The target is a bacterial protein containing a HicB-like antitoxin domain of a toxin-antitoxin system.

Target sequence: MKRTIKAFIHKSDTHYVAECLEISVVTQGKTLDETIANLQEAVGLHLEGEDPAEFGLAPHPTLLVTIELESRVA

Starting binder sequence: MKKKRLTILIDVSVEELLKAPDAFEYLYSLADEFLKERGIENYNIEKIQFILKNEEGKPVFLSKDEETFEKKIKAHPKGRVKAIFSIIYEEEQ

In silico complex, binder last:
């Protein structure tokens, strides 16, 4: 049983998109902070009333978020 | 074909919702656009949940009932609505 849910955040056009690996949850936001908050809420609601074991998850899993950022390469 | 589930969260200001002729239809259109950008054009909405947050970011109870929903968002014109769509779709590829 996995103790973490992995998620990726990347920038798309004028917003960020967050996607989970272990569960089918996707959201977006205009800032990184908004996107993380929306991701946390979406994951919480996705698992509410569900058995985490159906997703291969331990109880009360944590989020591990990888964020893809543009480098400041001139 | 395989049935898949996806949860999406649409976050929008109450000001934007109130500018639309129908707040529910606008929320559905935002969800539809988001799903189409992901290549999902044929889907069924299994469940919708709404969270209204006032201008201080605190949650306010929000019913799925259309009449109550519209009264509540009008009471919080500087708030935000988070609409959580639980959808089912068939993967074609």
């Amino acid at each position: 049983m996995k103790r973490t849910i992995k998620a990726f955040i990347h920038k798309s056009d004028t917003h960020y998109v967050a996607e989970c690996l272990e569960i089918s949850v996707v959201t977006q936001g205009k800032t990184l902070d908004e996107t993380i908050a929306n991701l946390q809420e979406a994951v919480g609601l996705h698992l509410e009333g569900e058995d985490p074991a159906e997703f291969g998850l331990a109880p009360h899993p944590t989020l591990l978020v990888t964020i893809e950022l543009e480098s400041r390469v001139a | 074909m395989k049935k898949k589930r996806l949860t999406i969260l649409i976050d929008v200001s109450v000001e934007e919702l109130l500018k639309a002729p129908d707040a529910f239809e606008y929320l559905y259109s935002l969800a539809d656009e988001f799903l189409k950008e992901r290549g999902i054009e044929n889907y069924n909405i299994e469940k919708i949940q709404f969270i209204l947050k006032n201008e201080e970011g605190k949650p306010v109870f929000l019913s799925k009932d259309e009449e109550t929903f519209e009264k509540k968002i009008k009471a919080h014109p500087k708030g935000r609505v988070k609409a959580i769509f639980s959808i089912i779709y068939e993967e074609e590829q």

All structures and outcomes are computed rather than measured, with each change judged from the predicted interface.

## Round 1: I84V

Binder Ile84, on the third strand, lies against target Leu45. Shortening it to valine is predicted to improve binding, and I84V enters the working design. Val84 still meets Leu45, so the contacts do not explain the gain, though the smaller branched side chain may fit more easily.

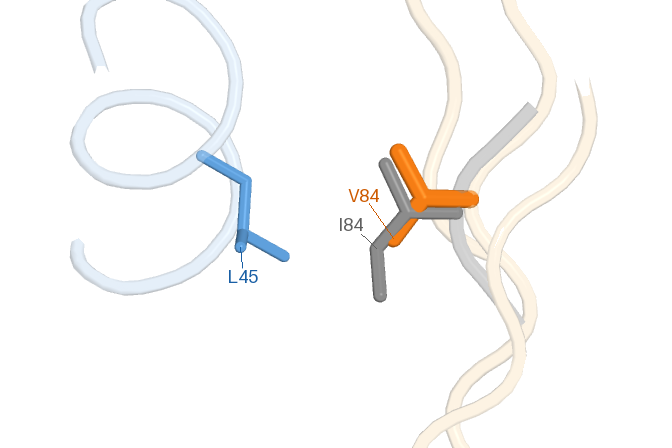
I84V beside target Leu45, with the old side chain gray, the new one orange and target residues blue. Each close-up shows one of several predicted models, with close polar atoms joined by dashes; the text goes by what most predictions agree on, which may be fewer bonds.

## Round 2: L9E

Binder Leu9, on the first strand, hydrogen-bonds through its backbone to target Val26 and Thr27 and rests against Asn38, Glu41 and Ala42. Glutamate here is predicted to be severely damaging, and leucine stays. The variant has no reliably modelled placement. A partly buried negative charge near target Glu41 is a plausible cause.

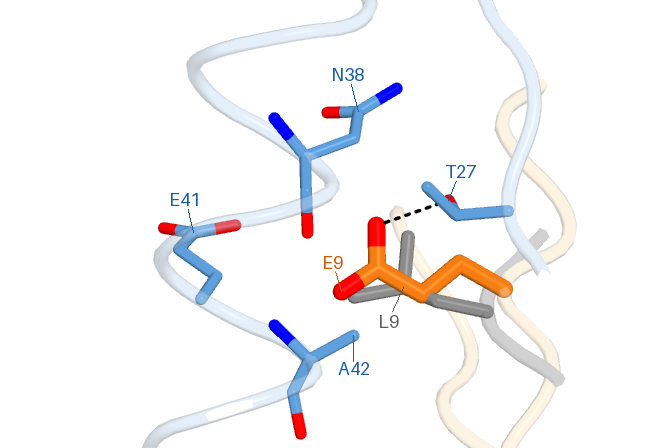
L9E with target Thr27, Asn38, Glu41 and Ala42.

## Round 3: L9F

L9F puts an aromatic ring in place of the same binder leucine, between the target's strand and helix. It underperforms badly in silico and is discarded. Again the complex cannot be modelled with confidence, suggesting that hydrophobicity is not enough and that the ring is too bulky.

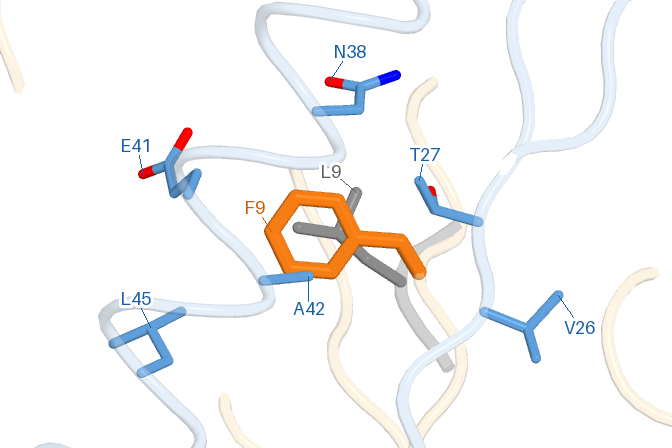
L9F overlaid on the earlier pose, with target Val26, Thr27, Asn38, Glu41, Ala42 and Leu45.

## Round 4: L6A

Binder Leu6 lies along target Ser24, Val25 and Val26. Trimming it to alanine is predicted to be advantageous, and L6A is kept. Ala6 touches only Ser24, but binder Asp11 gains a backbone hydrogen bond to target Gln28, and binder Tyr89 bonds to Ser24. Binder Arg5 loses its bond to Ser24, and binder Lys53 its salt bridge to target Glu41. Less bulk may let the paired strands settle differently.

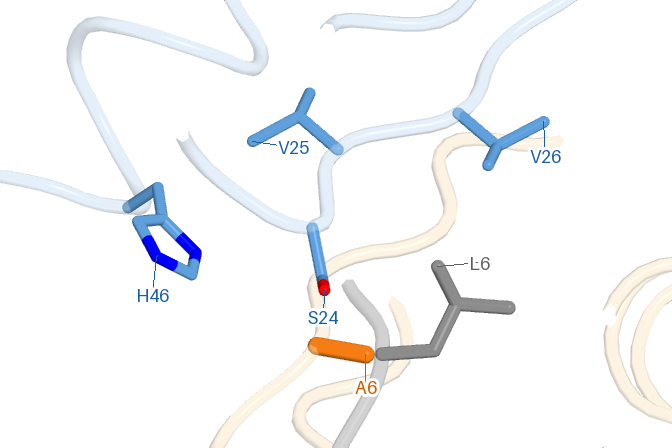
L6A with target Ser24, Val25, Val26 and His46.

## Round 5: F34L

Binder Phe34, on the second helix, covers target Val17, Val26 and Gln28. The leucine variant outperforms it in silico and becomes the working design. Leu34 keeps these partners and adds Thr27, while binder Arg38 gains a hydrogen bond to the backbone of target Cys20. A smaller nonpolar side chain probably seats the helix better on the target's sheet.

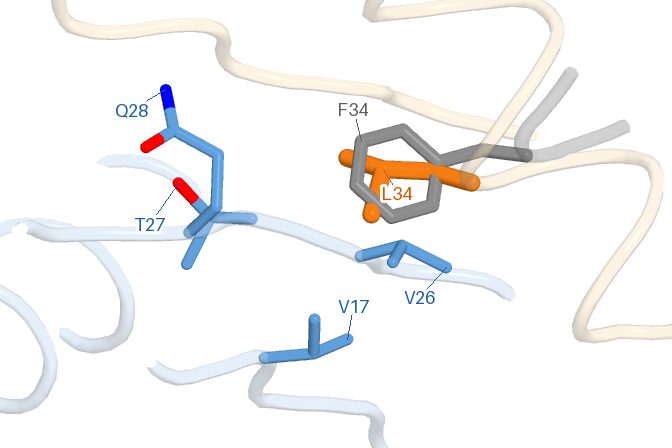
F34L with target Val17, Val26, Thr27 and Gln28.

## Round 6: D11N

Binder Asp11 touches and hydrogen-bonds to target Asn38, and its backbone bonds to target Gln28. Asparagine, its neutral counterpart, is predicted to impair binding, so aspartate remains. Asn11 holds Asn38 but loses the Gln28 bond. Binder Lys82 also loses its bond to Asn38, while binder Arg80 gains a salt bridge to target Glu34. These mixed changes offer no clear cause.

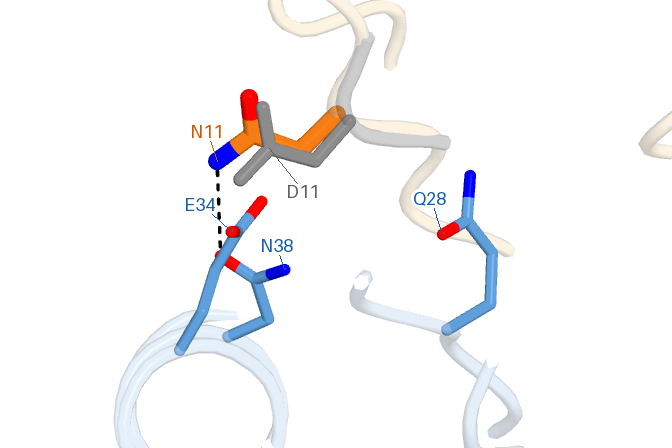
D11N with target Gln28, Glu34 and Asn38.

## Round 7: R38D

Binder Arg38 forms a salt bridge with target Glu19, bonds to the Cys20 backbone and leans on Val26. Reversing its charge is predicted to impair binding sharply, and R38D is rejected. Asp38 makes none of these contacts and sits near Glu19, so repulsion probably compounds their loss.

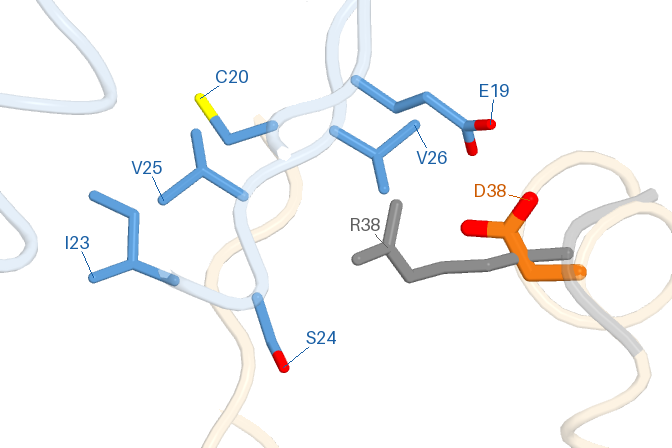
R38D with target Glu19, Cys20 and Ile23 through Val26.

## Round 8: R38H

R38H exchanges the same binder arginine, the partner of target Glu19, Cys20 and Val26, for histidine. It is predicted to be tolerated without benefit, and arginine is retained. His38 hydrogen-bonds to Glu19 and touches both it and Val26. A hydrogen-bond donor with some bulk can apparently substitute for the salt bridge.

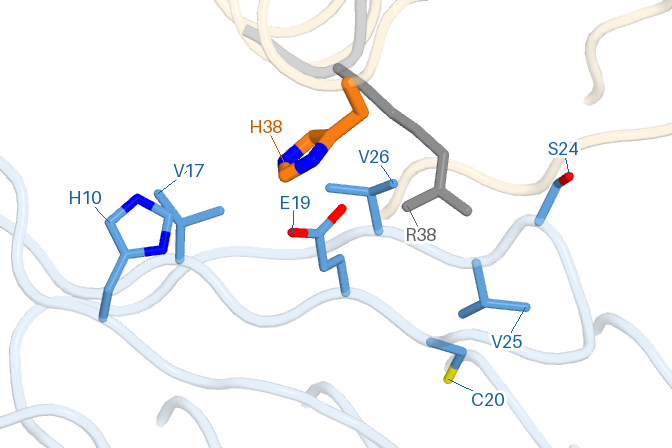
R38H with target residues including Glu19, Cys20 and Val26.

## Round 9: E37D

Binder Glu37 hydrogen-bonds to target His10. Shortening it to aspartate leaves predicted binding essentially unchanged, and the replacement is not adopted. Asp37 has no persistent target contact, which suggests that the His10 bond contributes little.

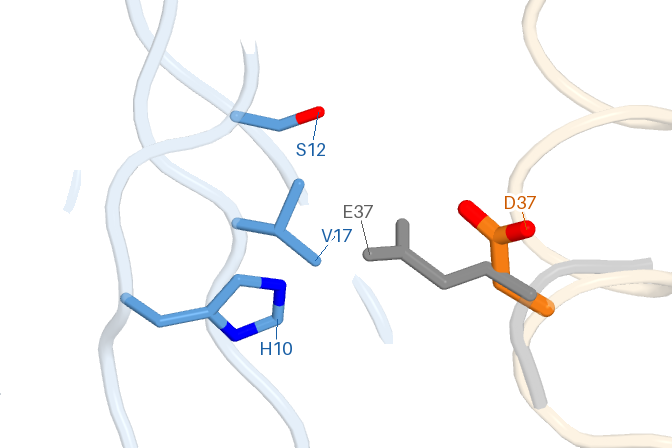
E37D with target His10, Ser12 and Val17.

## Round 10: E16R

Binder Glu16, on the first helix, makes no lasting contact with the target. Arginine performs about equally in silico, and the working design stands. Arg16 finds no partner either, probably explaining why the charge reversal matters so little.

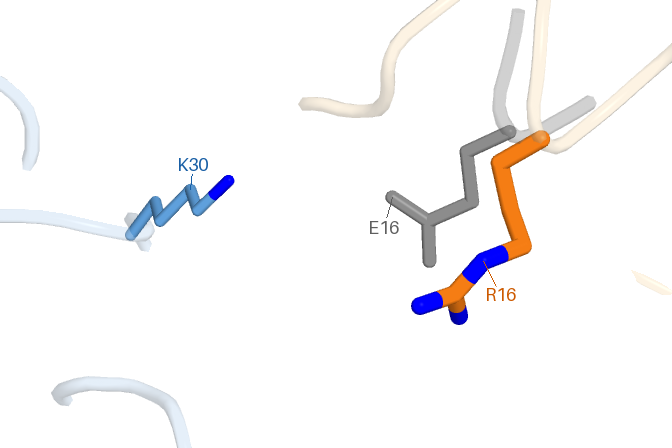
E16R with target Lys30.

## Round 11: D11Q

D11Q lengthens and neutralizes binder Asp11, which bonds to target Gln28 and Asn38. The replacement is predicted to be tolerated but is not carried forward. Gln11 only grazes target Gln28, Glu34 and Asn38, and binder Arg80 and Lys82 change partners as they did with asparagine. The contacts do not explain why glutamine fares better than asparagine, but neither the negative charge nor these bonds appear essential.

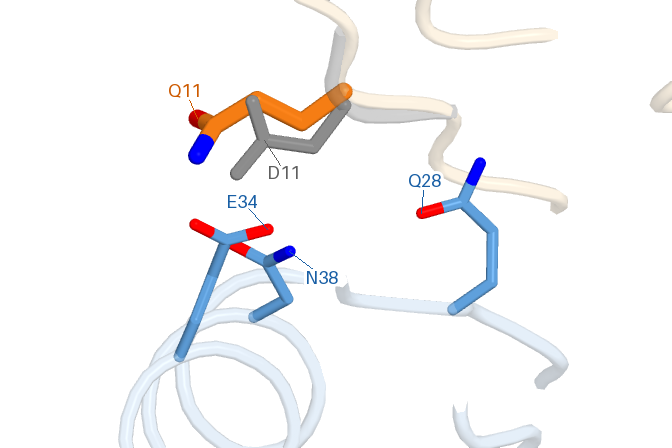
D11Q with target Gln28, Glu34 and Asn38.

## Round 12: L9T

L9T places a small polar residue where binder Leu9 meets target Asn38, Glu41 and Ala42. The change is predicted to be highly damaging and is dropped. No dependable binding arrangement emerges. Together with the glutamate and phenylalanine results, this suggests that the site needs both leucine's shape and its nonpolar character.

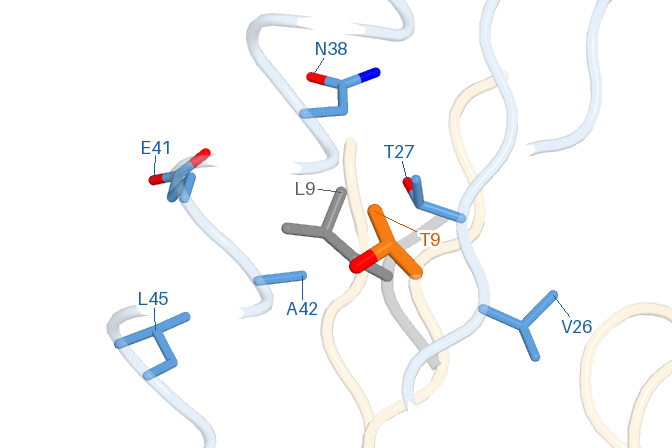
L9T with target Val26, Thr27, Asn38, Glu41, Ala42 and Leu45.

## Round 13: L34Y

Binder Leu34 sits against target Val17, Val26, Thr27 and Gln28. Tyrosine underperforms by a wide margin in silico, so leucine is kept. Tyr34 reaches only Gln28, and binder Arg38 loses its bond to target Cys20. Phenylalanine also trailed leucine, so a ring seems to fit poorly, and the hydroxyl may worsen the mismatch with the valines.

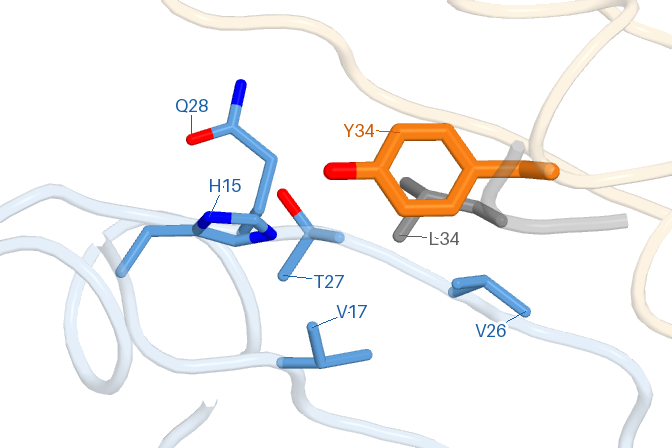
L34Y with target His15, Val17, Val26, Thr27 and Gln28.

## Round 14: I8V/V60I/F61H/A75E

Binder Ile8 contacts target Val26, whereas binder Val60 and Phe61, in a loop, and Ala75, on the third helix, have no stable target partners. The combination is predicted to improve binding, and all four replacements join the working design. Val8 only brushes Val26, and the other three remain out of contact. Binder Arg5 gains contact with target His46, while binder Arg38 leaves Val26 and binder Lys82 loses its bond to target Asn38. No single replacement can be credited.

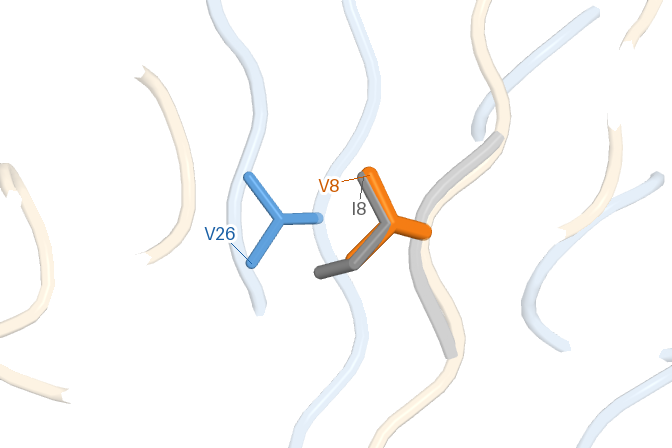
I8V with target Val26.

## Round 15: A6K/V12S/R38Q/K82A

Binder Ala6 touches target Ser24, and binder Val12 has no regular partner. Binder Arg38 bonds to target Glu19 and the Cys20 and Ile23 backbones, while binder Lys82 pairs with target Glu41. Replacing all four is predicted to be very damaging, and none is kept. The binder's placement becomes uncertain. Lost salt bridges and renewed bulk at position 6 could contribute, but their effects cannot be separated.

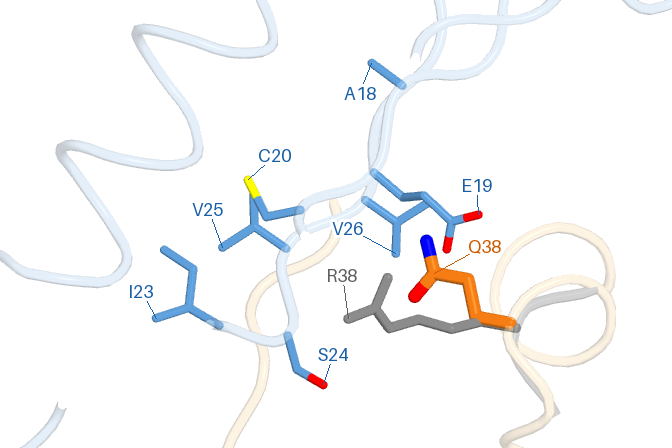
R38Q overlaid on the earlier pose, with target residues including Glu19, Cys20 and Ile23.

## Round 16: E46K

Binder Glu46, on the second strand, does not consistently touch the target. Lysine is predicted to be tolerated, with no gain, and the working design is unchanged. Lys46 also stays clear, so its charge probably has little influence on the interface.

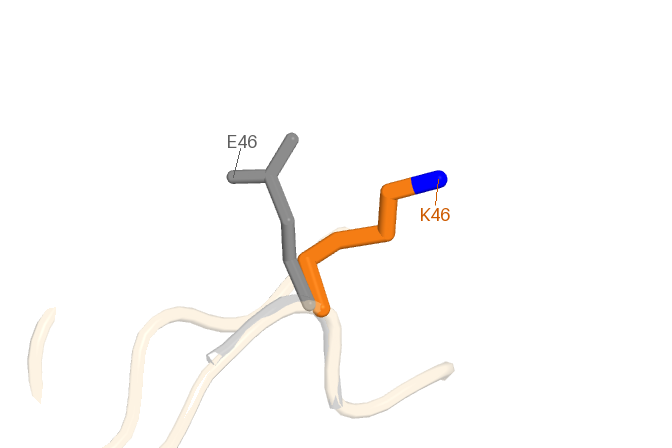
E46K, with no target residue close enough to draw.

## Round 17: K64E

Binder Lys64 lies in a loop away from the target. Glutamate makes no appreciable difference in silico and is not retained. Glu64 likewise has no partner, and although binder Lys82 regains its hydrogen bond to target Asn38, that bond seems to add little.

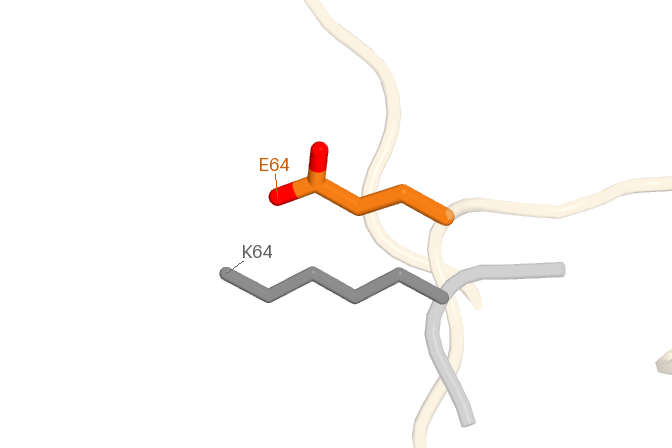
K64E, with no target residue close enough to draw.

## Round 18: R5E/L34F/R38E/K82E

Binder Arg5, Arg38 and Lys82 form salt bridges with target Glu50, Glu19 and Glu41, respectively, and binder Leu34 covers the target's sheet around Val26. Turning the basic residues into glutamates while restoring Phe34 is predicted to impair binding greatly, and the set is rejected. No convincing complex is obtained. Repulsion from the target's glutamates is a likely cause, although the ring at position 34 may share responsibility.

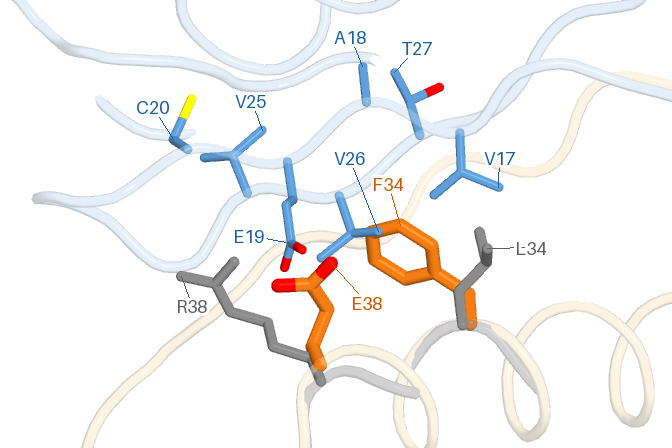
R38E and L34F overlaid on the earlier pose, with target residues including Val17, Glu19 and Val26.

## Round 19: A6G/V8I/L9T/R38H

Binder Ala6 touches target Ser24, and binder Val8 skims target Val26. Binder Leu9 lies against the target's helix, and binder Arg38 pairs with target Glu19. This variant underperforms markedly in silico and is set aside. Gly6 and Ile8 make only faint contact, while His38 bonds to Glu19. Thr9 keeps the strand pairing and adds a bond to target Thr27, but retains only Ala42 on the helix. L9T is the leading suspect given its result alone, though the others may contribute.

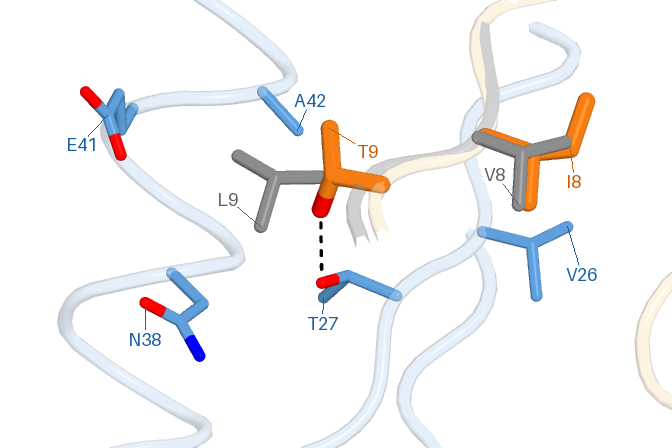
L9T and V8I with target Val26, Thr27, Asn38, Glu41 and Ala42.

## Final design and target preferences

The best design comes from round 14 and carries L6A/I8V/F34L/V60I/F61H/A75E/I84V. It far outperforms the starting binder in silico, with a confidently modelled interface.

Final binder sequence: MKKKRATVLIDVSVEELLKAPDAFEYLYSLADELLKERGIENYNIEKIQFILKNEEGKPIHLSKDEETFEKKIKEHPKGRVKAVFSIIYEEEQ

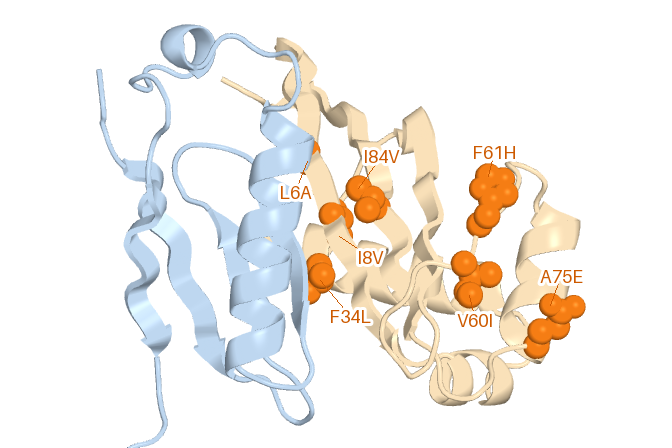
The final complex, with the target pale blue, the binder pale orange and side chains that differ from the start as orange spheres.

The predictions favor a binder strand that pairs backbone to backbone with target Ser24 and Val26 through Thr7 and Leu9, with Thr7 also bonding to target His46. Binder position 9 wants leucine against target Asn38, Glu41 and Ala42. Elsewhere, modest nonpolar side chains are preferred: alanine at binder position 6 beside target Ser24, leucine at 34 over target Val17 and Val26, and valine at 84 against target Leu45.

Binder position 38 favors a donor for target Glu19, either arginine or histidine. Binder Arg5 and Lys82 complement target Glu50 and Glu41, although neither was changed alone. Binder position 11 accepts aspartate or glutamine better than asparagine, while 16, 37, 46 and 64 appear permissive. The predictions argue against acidic, aromatic or small polar residues at position 9, rings at 34, especially tyrosine, and negative charge facing target Glu19.